The target is a bacterial (2Fe-2S)-binding protein, and the binder is a miniprotein of 79 residues. Every structure and every judgement about binding here is a computational prediction, with no measurement behind it.

Target sequence: MDTSNDLVTLKVNDREYSRAVAGSITLLDFLREELNLTGTKRGCDLGECGCCTVLIDGRPMLACLMLAADVQDRVITTIEGLADGPALHPVQQAMVEEGAIQCGFCTPAMALSAAALLWDNPDPDPAAIKRCISGTICRCTGYTKIEAAVRRAARSVQEAGDD

Starting binder: ESAIERPLRFARERGLNVDALALILAFKGWDFIASDHDEPYPPAPSADGRWWVFYDAQEDRTYLIVQDPDGRLSVEELQ

Folding the sequences together gives this model.
Amino acid sequence: MDTSNDLVTLKVNDREYSRAVAGSITLLDFLREELNLTGTKRGCDLGECGCCTVLIDGRPMLACLMLAADVQDRVITTIEGLADGPALHPVQQAMVEEGAIQCGFCTPAMALSAAALLWDNPDPDPAAIKRCISGTICRCTGYTKIEAAVRRAARSVQEAGDD
Amino acid sequence: ESAIERPLRFARERGLNVDALALILAFKGWDFIASDHDEPYPPAPSADGRWWVFYDAQEDRTYLIVQDPDGRLSVEELQ
Repeated sequence: MDTSNDLVTLKVNDREYSRAVAGSITLLDFLREELNLTGTKRGCDLGECGCCTVLIDGRPMLACLMLAADVQDRVITTIEGLADGPALHPVQQAMVEEGAIQCGFCTPAMALSAAALLWDNPDPDPAAIKRCISGTICRCTGYTKIEAAVRRAARSVQEAGDD
Repeated sequence: ESAIERPLRFARERGLNVDALALILAFKGWDFIASDHDEPYPPAPSADGRWWVFYDAQEDRTYLIVQDPDGRLSVEELQ
């Protein structure tokens, strides 16, 4: 008898999901295949691009390197959950306004990483911004527009707080 | 109404270009397939406008989104 399936329950984007799955399923495969949350991308051929980045308890983490069963008591945010309803997150809005797309594989990871940065450091200096976007290794070019989008988002967040 | 229609309307109402629409689709979790600058040998030799191809796994549909020289956005479902 095959007894390899476990009941795995994850909290993703403020919802709980339970699935009977192999205990070895990665978080990436759980999100994409079991939950149909395809905004978390399968990485490049080298496994080094960071396109599978999600937020776990607010920290950028690589979903392809984690077992779904190992994060059952953590809070997971994917790109689909970054926006609240019809409104874009300030980082997403800034990226749209700046036209800051490199390629379709790295864009969600960049937005999540930038959102995490601004949560912890709402007035980041240029070095902090560069470290943030460098954490997602990508074959794309055009980091200048992403850097500008992060600065724009930081101003937007600060202005909302300065009543 | 198909899943492409709301993002397309949102982009048109705000005068957004096709790169901004592509960002919105990526933010919705659609899979990137191809674009004019990530495909060095495009299927057509046209350099007239920007284009992106995205796949909506929720509805299992693939769309070509294009911006013409006038800035107008159009979409075509691909088979």

The site on the target combines a largely nonpolar patch, formed by Ile79, Met95, Val96, Ile101 and their neighbours, with a polar flank around Asn36, Thr38 and Lys41. The starting binder lays its second helix on the patch, while its first strand and nearby loops meet the flank. Each mutant is made from, and compared with, the best design so far, called the incumbent.

## Mutant 1: position 32

There is reason to expect that changing phenylalanine 32 to serine makes binding much weaker. In the incumbent, Phe32 on the first strand rests against the target's Gly104. Glycine leaves its backbone open to a flat ring, and a small, polar serine probably cannot cover that surface. The mutant has no reliable placement on the target, and the starting design stays.

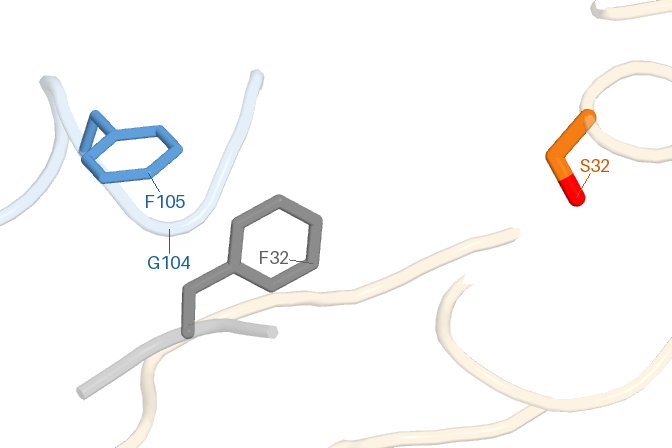
Phenylalanine 32 to serine, overlaid on the incumbent's pose, with the old side chain gray, the new one orange and target residues Gly104 and Phe105 blue. Dashes in these pictures mark polar contacts in a single prediction; some don't hold up in repeat predictions, and the text doesn't count them.

## Mutant 2: position 52

The tryptophan 52 to isoleucine mutant is predicted to be less able to bind the target. Trp52, on the binder's second strand, contacts the target's Ile101, whereas the mutant's binding mode is uncertain. Isoleucine is also hydrophobic, so the missing quality may be the reach or breadth of the indole ring. Trp52 is retained.

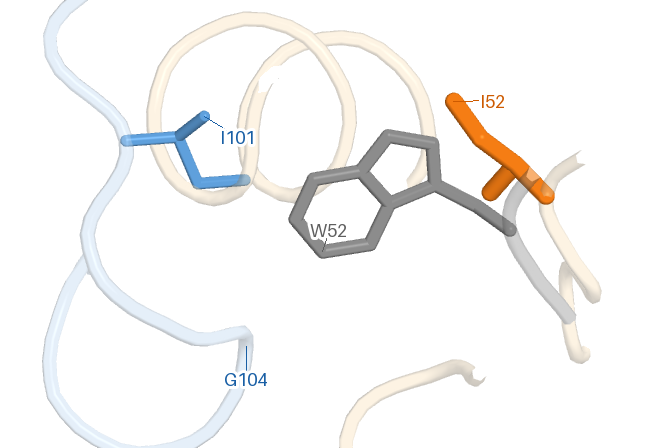
Tryptophan 52 to isoleucine, overlaid on the incumbent's pose beside target residues Ile101 and Gly104.

## Mutant 3: positions 23, 38 and 52

The edits are leucine 23 to glutamine, aspartate 38 to serine and tryptophan 52 to threonine. Predicted affinity worsens sharply. The binder's Leu23, on the second helix, nestles among target residues Met95, Val96, Gly99, Ala100 and Ile101, the last of which also meets Trp52. The binder's Asp38 lies in a loop without lasting target contact. Making nonpolar contact residues polar plausibly explains why no dependable complex emerges, but the edits cannot be judged separately. All are dropped.

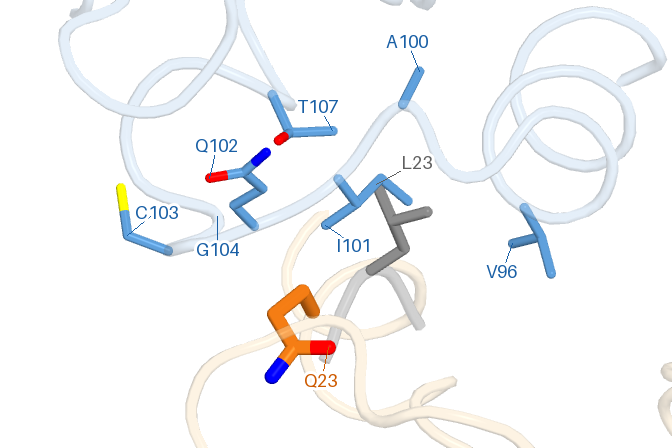
Leucine 23 to glutamine, with target residues including Val96, Ala100, Ile101 and Thr107.

## Mutant 4: position 27

Changing phenylalanine 27 to methionine can be expected to make binding much weaker. From the second helix, Phe27 sits against the target's Ile79, Gln92, Met95 and Thr107. With methionine, the binder cannot be placed with any assurance. A flexible chain seems a poor substitute for a broad, rigid ring in this hollow, and the incumbent stands.

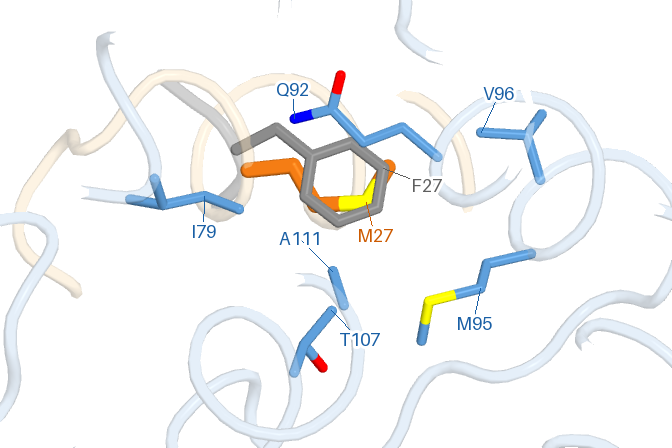
Phenylalanine 27 to methionine, among target residues Ile79, Gln92, Met95 and Thr107.

## Mutant 5: position 23

The leucine 23 to arginine edit is predicted to leave the binder far less able to bind. Leucine's contacts with the target's Met95, Val96 and Ile101 give way to an ill-defined complex. Arginine is long and charged, and burying it among these side chains would probably strip away its water without compensation. The edit is discarded.

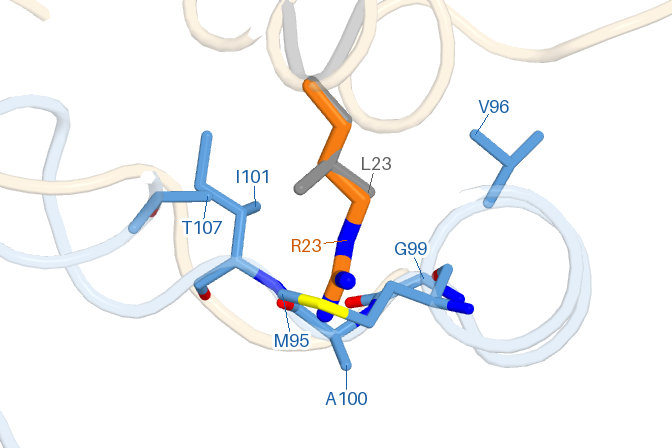
Leucine 23 to arginine, overlaid on the incumbent's pose near target residues Met95, Val96 and Ile101.

## Mutant 6: position 23

The edit is leucine 23 to alanine. Computed affinity worsens. Alanine is nonpolar and suits a helix, but its methyl group probably falls short of the target's Met95, Val96 and Ile101, which leucine reaches. No clear binding mode is found, and Leu23 stays.

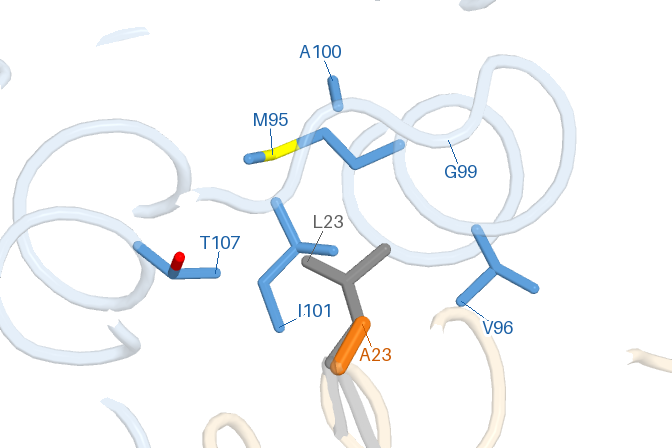
Leucine 23 to alanine, with target residues Met95, Val96, Ala100 and Ile101.

## Mutant 7: position 20

There is reason to expect that changing alanine 20 to tyrosine makes binding weaker. Ala20, on the second helix, only grazes the target's Val96. There may be too little room for a bulky ring, although the mutant's placement is too uncertain to show a clash. The incumbent is unchanged.

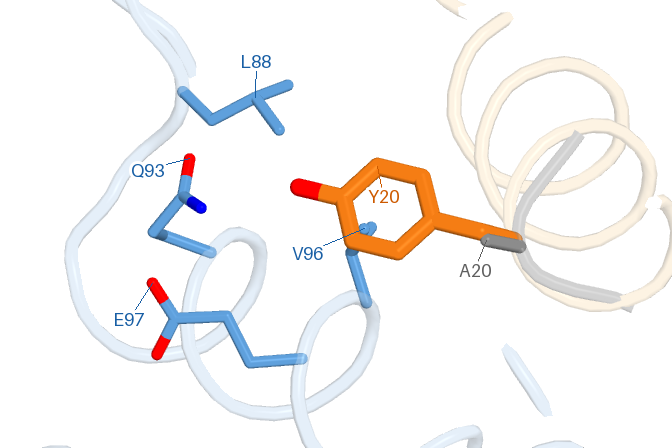
Alanine 20 to tyrosine, overlaid on the incumbent's pose near target residues Leu88, Gln93, Val96 and Glu97.

## Mutant 8: positions 23, 27 and 32

The mutant combining leucine 23 to phenylalanine, phenylalanine 27 to tryptophan and phenylalanine 32 to leucine is predicted to be far less able to bind. The original side chains cover the target's patch from Ile79 across Met95 to Gly104, while their replacements yield no trustworthy arrangement. All remain hydrophobic, which suggests that shape matters here, though no single edit can be blamed. None is kept.

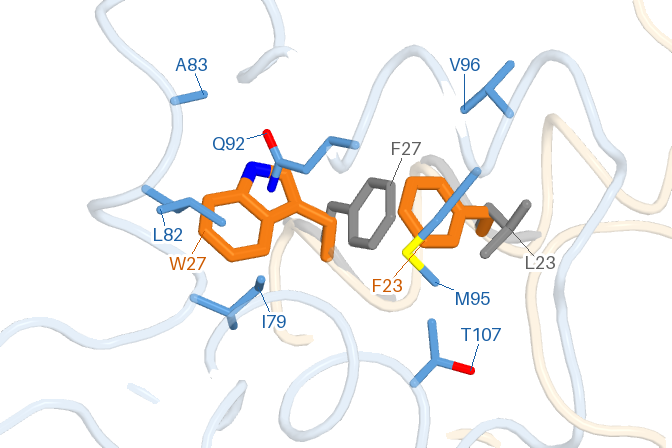
Phenylalanine 27 to tryptophan and leucine 23 to phenylalanine, overlaid on the incumbent's pose with target residues Ile79, Gln92, Met95 and Val96.

## Mutant 9: position 10

The edit is phenylalanine 10 to methionine. Predicted affinity improves. Position 10 lies on the binder's first helix, and neither side chain touches the target consistently, so the contacts do not explain the gain. The Met10 design becomes the incumbent.

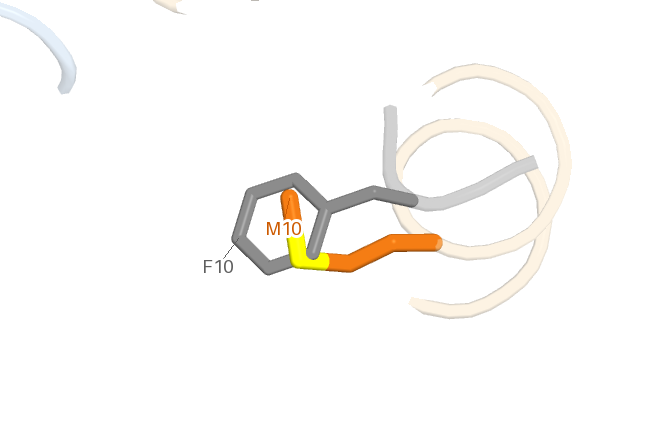
Phenylalanine 10 to methionine, with no target residue near enough to be drawn.

## Mutant 10: positions 6 and 30

Changing arginine 6 to leucine and tryptophan 30 to phenylalanine is expected to make binding neither appreciably stronger nor weaker. On the first helix, Leu6 reaches the target's Pro86, where arginine has no persistent partner. The binder's loop residue 30 keeps its backbone hydrogen bond to the target's Lys41.

Elsewhere, the binder's Leu23 and Phe27 pick up target residues Thr107 and Ala111 respectively, and its Lys28 hydrogen bonds to the target backbone at Gly85. These additions bring no evident net benefit, and neither edit is adopted.

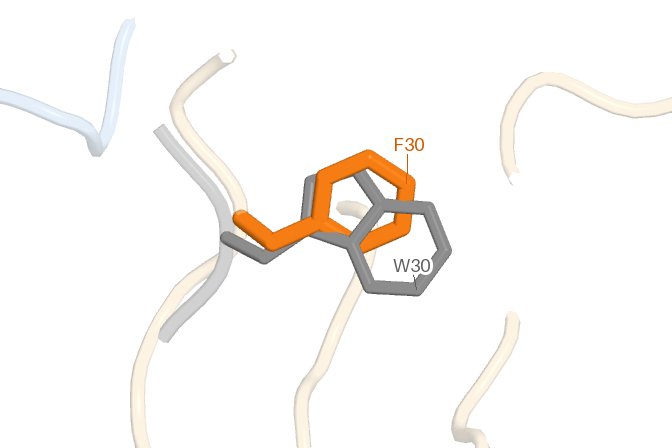
Tryptophan 30 to phenylalanine, with no target residue close enough to appear.

## Mutant 11: positions 6, 26 and 28

Together, arginine 6 to leucine, alanine 26 to isoleucine and lysine 28 to tyrosine are predicted to leave the binder better able to bind. On the second helix, Ala26 touches only the target's Thr107, whereas isoleucine also reaches Ile101, Gly104 and Pro108. The binder's Lys28 merely brushes the target's Glu80, while tyrosine hydrogen bonds to the target backbone at Gly85.

The first helix also engages. Its Leu6 meets the target's Pro86, its Met10 meets Pro86 and Leu88, and its Arg14 hydrogen bonds to the Pro86 backbone. The binder's Leu23 loses touch with target residues Gly99 and Ala100. A broader nonpolar interface may account for the gain, but the credit belongs to the edits as a set. All three enter the incumbent.

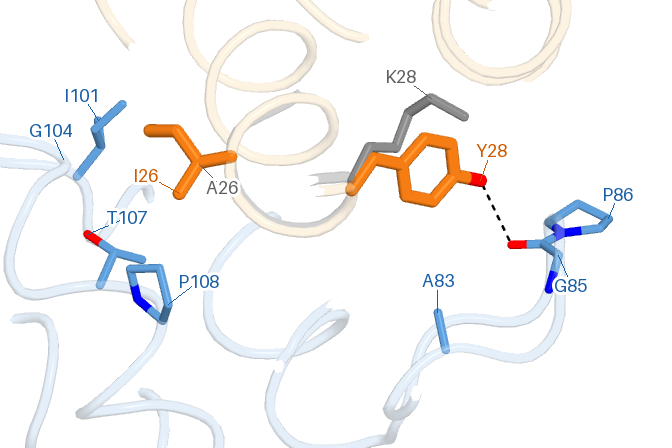
Alanine 26 to isoleucine and lysine 28 to tyrosine, with target residues Gly85, Pro86, Ile101, Gly104, Thr107 and Pro108.

## Mutant 12: positions 27 and 28

The edits are phenylalanine 27 to isoleucine and tyrosine 28 to asparagine. Modelled affinity worsens greatly. The binder gives up both the ring lying against the target's Ile79 and Met95 and the tyrosine reaching its Gly85, and no convincing complex remains. The shorter replacements may fail to span these distances, and neither is an especially good helix former. Their effects cannot be separated, and both are rejected.

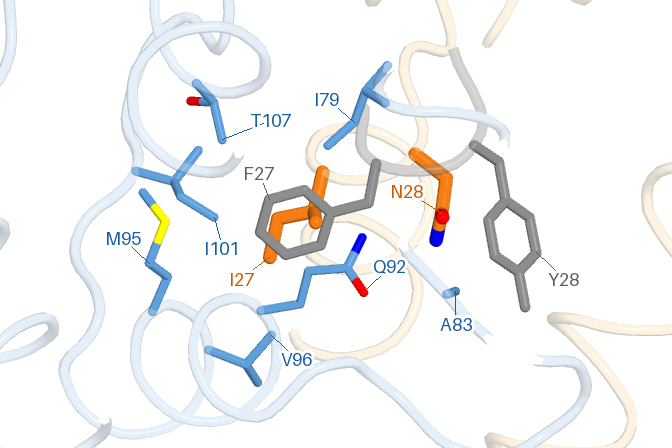
Phenylalanine 27 to isoleucine and tyrosine 28 to asparagine, with target residues Ile79, Ala83, Gln92 and Met95.

## Mutant 13: positions 6, 23 and 31

There is reason to expect that changing leucine 6 to isoleucine, leucine 23 to valine and aspartate 31 to glutamine makes binding much weaker. In the incumbent, Leu6 meets the target's Pro86, Leu23 occupies the nonpolar patch, and Asp31 on the first strand forms salt bridges with the target's Arg32 and Lys41. The mutant's own contacts are unresolved. Altered branching, shorter reach or lost charge could each contribute, and the incumbent holds.

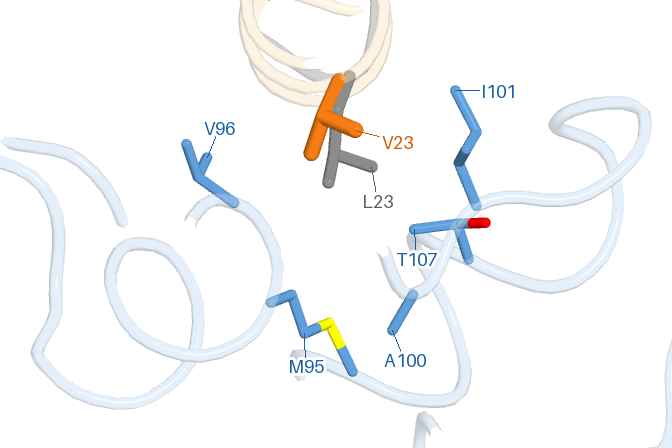
Leucine 23 to valine, with target residues Met95, Val96 and Ile101.

## Mutant 14: position 23

The leucine 23 to phenylalanine mutant is predicted to be far less able to bind. The ring keeps leucine's contacts with the target's Met95, Val96 and Ile101, and adds Gly99, Ala100 and Thr107. However, the binder's Leu6 and Met10 lose their hold on the target loop carrying Pro86 and Leu88. The larger side chain may shift the binder enough to disengage its first helix, a local gain paid for at a distance. Leucine stays.

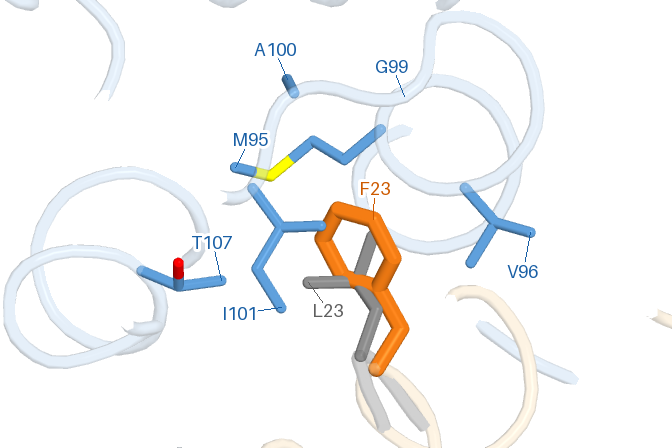
Leucine 23 to phenylalanine, among target residues Met95, Val96, Gly99, Ala100, Ile101 and Thr107.

## Mutant 15: positions 16, 23 and 27

The edits are leucine 16 to lysine, leucine 23 to arginine and phenylalanine 27 to leucine. Predicted affinity worsens steeply. The binder's Leu16, in a loop, shares the target's Val96 with Leu23, while Phe27 covers the adjoining hollow. The mutant brings charges to this nonpolar surface, removes the ring and finds no settled position. Arg23 alone is damaging in mutant 5 and might suffice here. Nothing is carried forward.

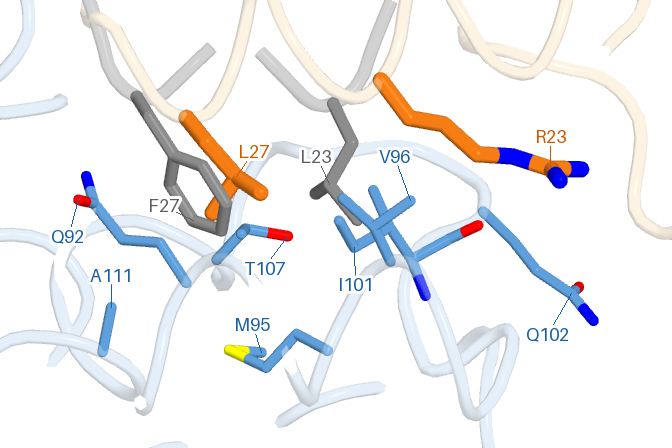
Phenylalanine 27 to leucine and leucine 23 to arginine, with target residues Gln92, Met95, Val96 and Ile101.

## Mutant 16: positions 31 and 58

Changing aspartate 31 to asparagine and glutamine 58 to methionine can be expected to make binding stronger. At position 31, salt bridges with the target's Arg32 and Lys41 give way to hydrogen bonds with Thr38 and Lys41. The binder's loop residue Gln58 leans on the target's Asn36 and hydrogen bonds to the backbone of Leu35 and Asn36; methionine keeps only the packing against Asn36.

Polar pairings must repay the cost of shedding water, so the lost ones may be worth less than they appear. Either edit could be responsible, and both join the incumbent.

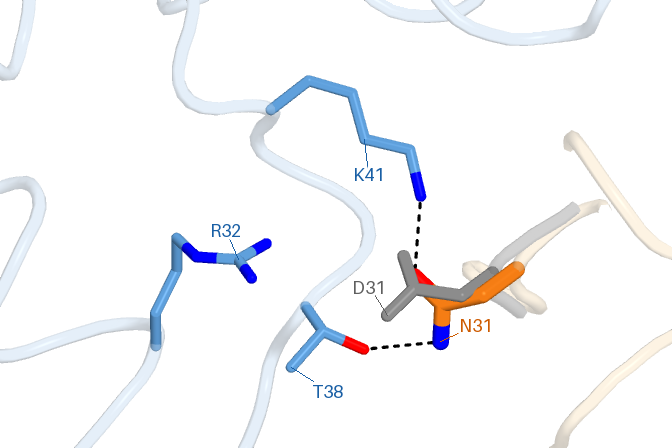
Aspartate 31 to asparagine, with target residues Arg32, Thr38 and Lys41.

## Mutant 17: position 6

The leucine 6 to serine edit is predicted to leave the binder far less able to bind. Serine loses the contact with the target's Pro86. The binder's Met10 also parts from Pro86 and Leu88, and its Arg14 trades the Pro86 backbone for the target's Gln93. In this background, Leu6 appears to hold the first helix against the target loop, so it is retained.

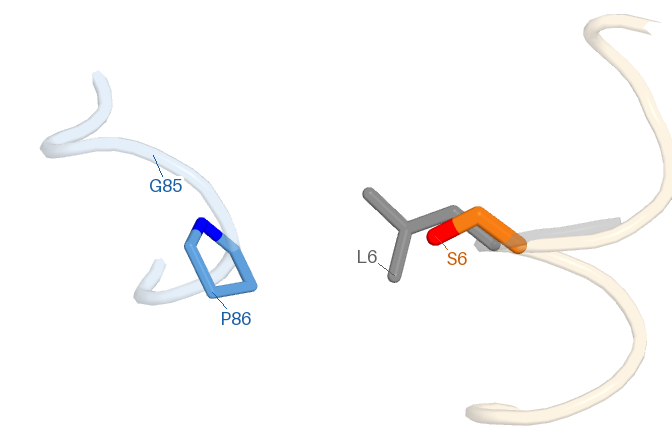
Leucine 6 to serine, beside target residues Gly85 and Pro86.

## What the target asks of a binder

The best design is mutant 16, predicted to bind far better than the start, with a confidently modelled interface. Its new residues are Leu6, Met10, Ile26, Tyr28, Asn31 and Met58.

Final binder: ESAIELPLRMARERGLNVDALALILIFYGWNFIASDHDEPYPPAPSADGRWWVFYDAMEDRTYLIVQDPDGRLSVEELQ

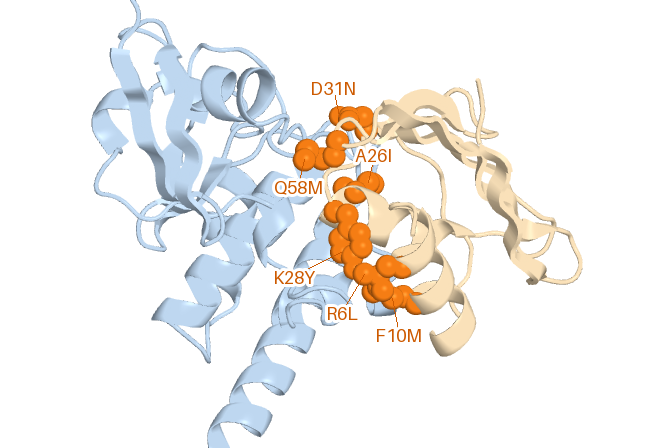
The final complex, with the target pale blue, the binder pale orange and the side chains that differ from the start as orange spheres.

The predictions favor a closely fitted nonpolar centre, with the binder's Leu23 against target residues Met95, Val96 and Ile101, and its Phe27 against Ile79, Gln92 and Met95. Around this centre they favor aromatic rings at binder positions 32 and 52, facing the target loop from Ile101 to Gly104, with Leu16 left in place on the target's Val96.

They also favor widening the interface with the binder's Leu6, Ile26 and Tyr28 as a set. Leucine lies beside Met10 on the target's Pro86, isoleucine covers its Thr107 and Pro108, and tyrosine hydrogen bonds to its Gly85 backbone. On the polar flank, the binder's uncharged Asn31 and Met58 are favored as a pair, so a salt bridge appears dispensable.

The predictions argue against putting charge or polarity on the nonpolar patch, removing the contacting rings, adding tyrosine's bulk at binder position 20, placing a small polar residue at position 6, and making position 23 either smaller or larger than leucine.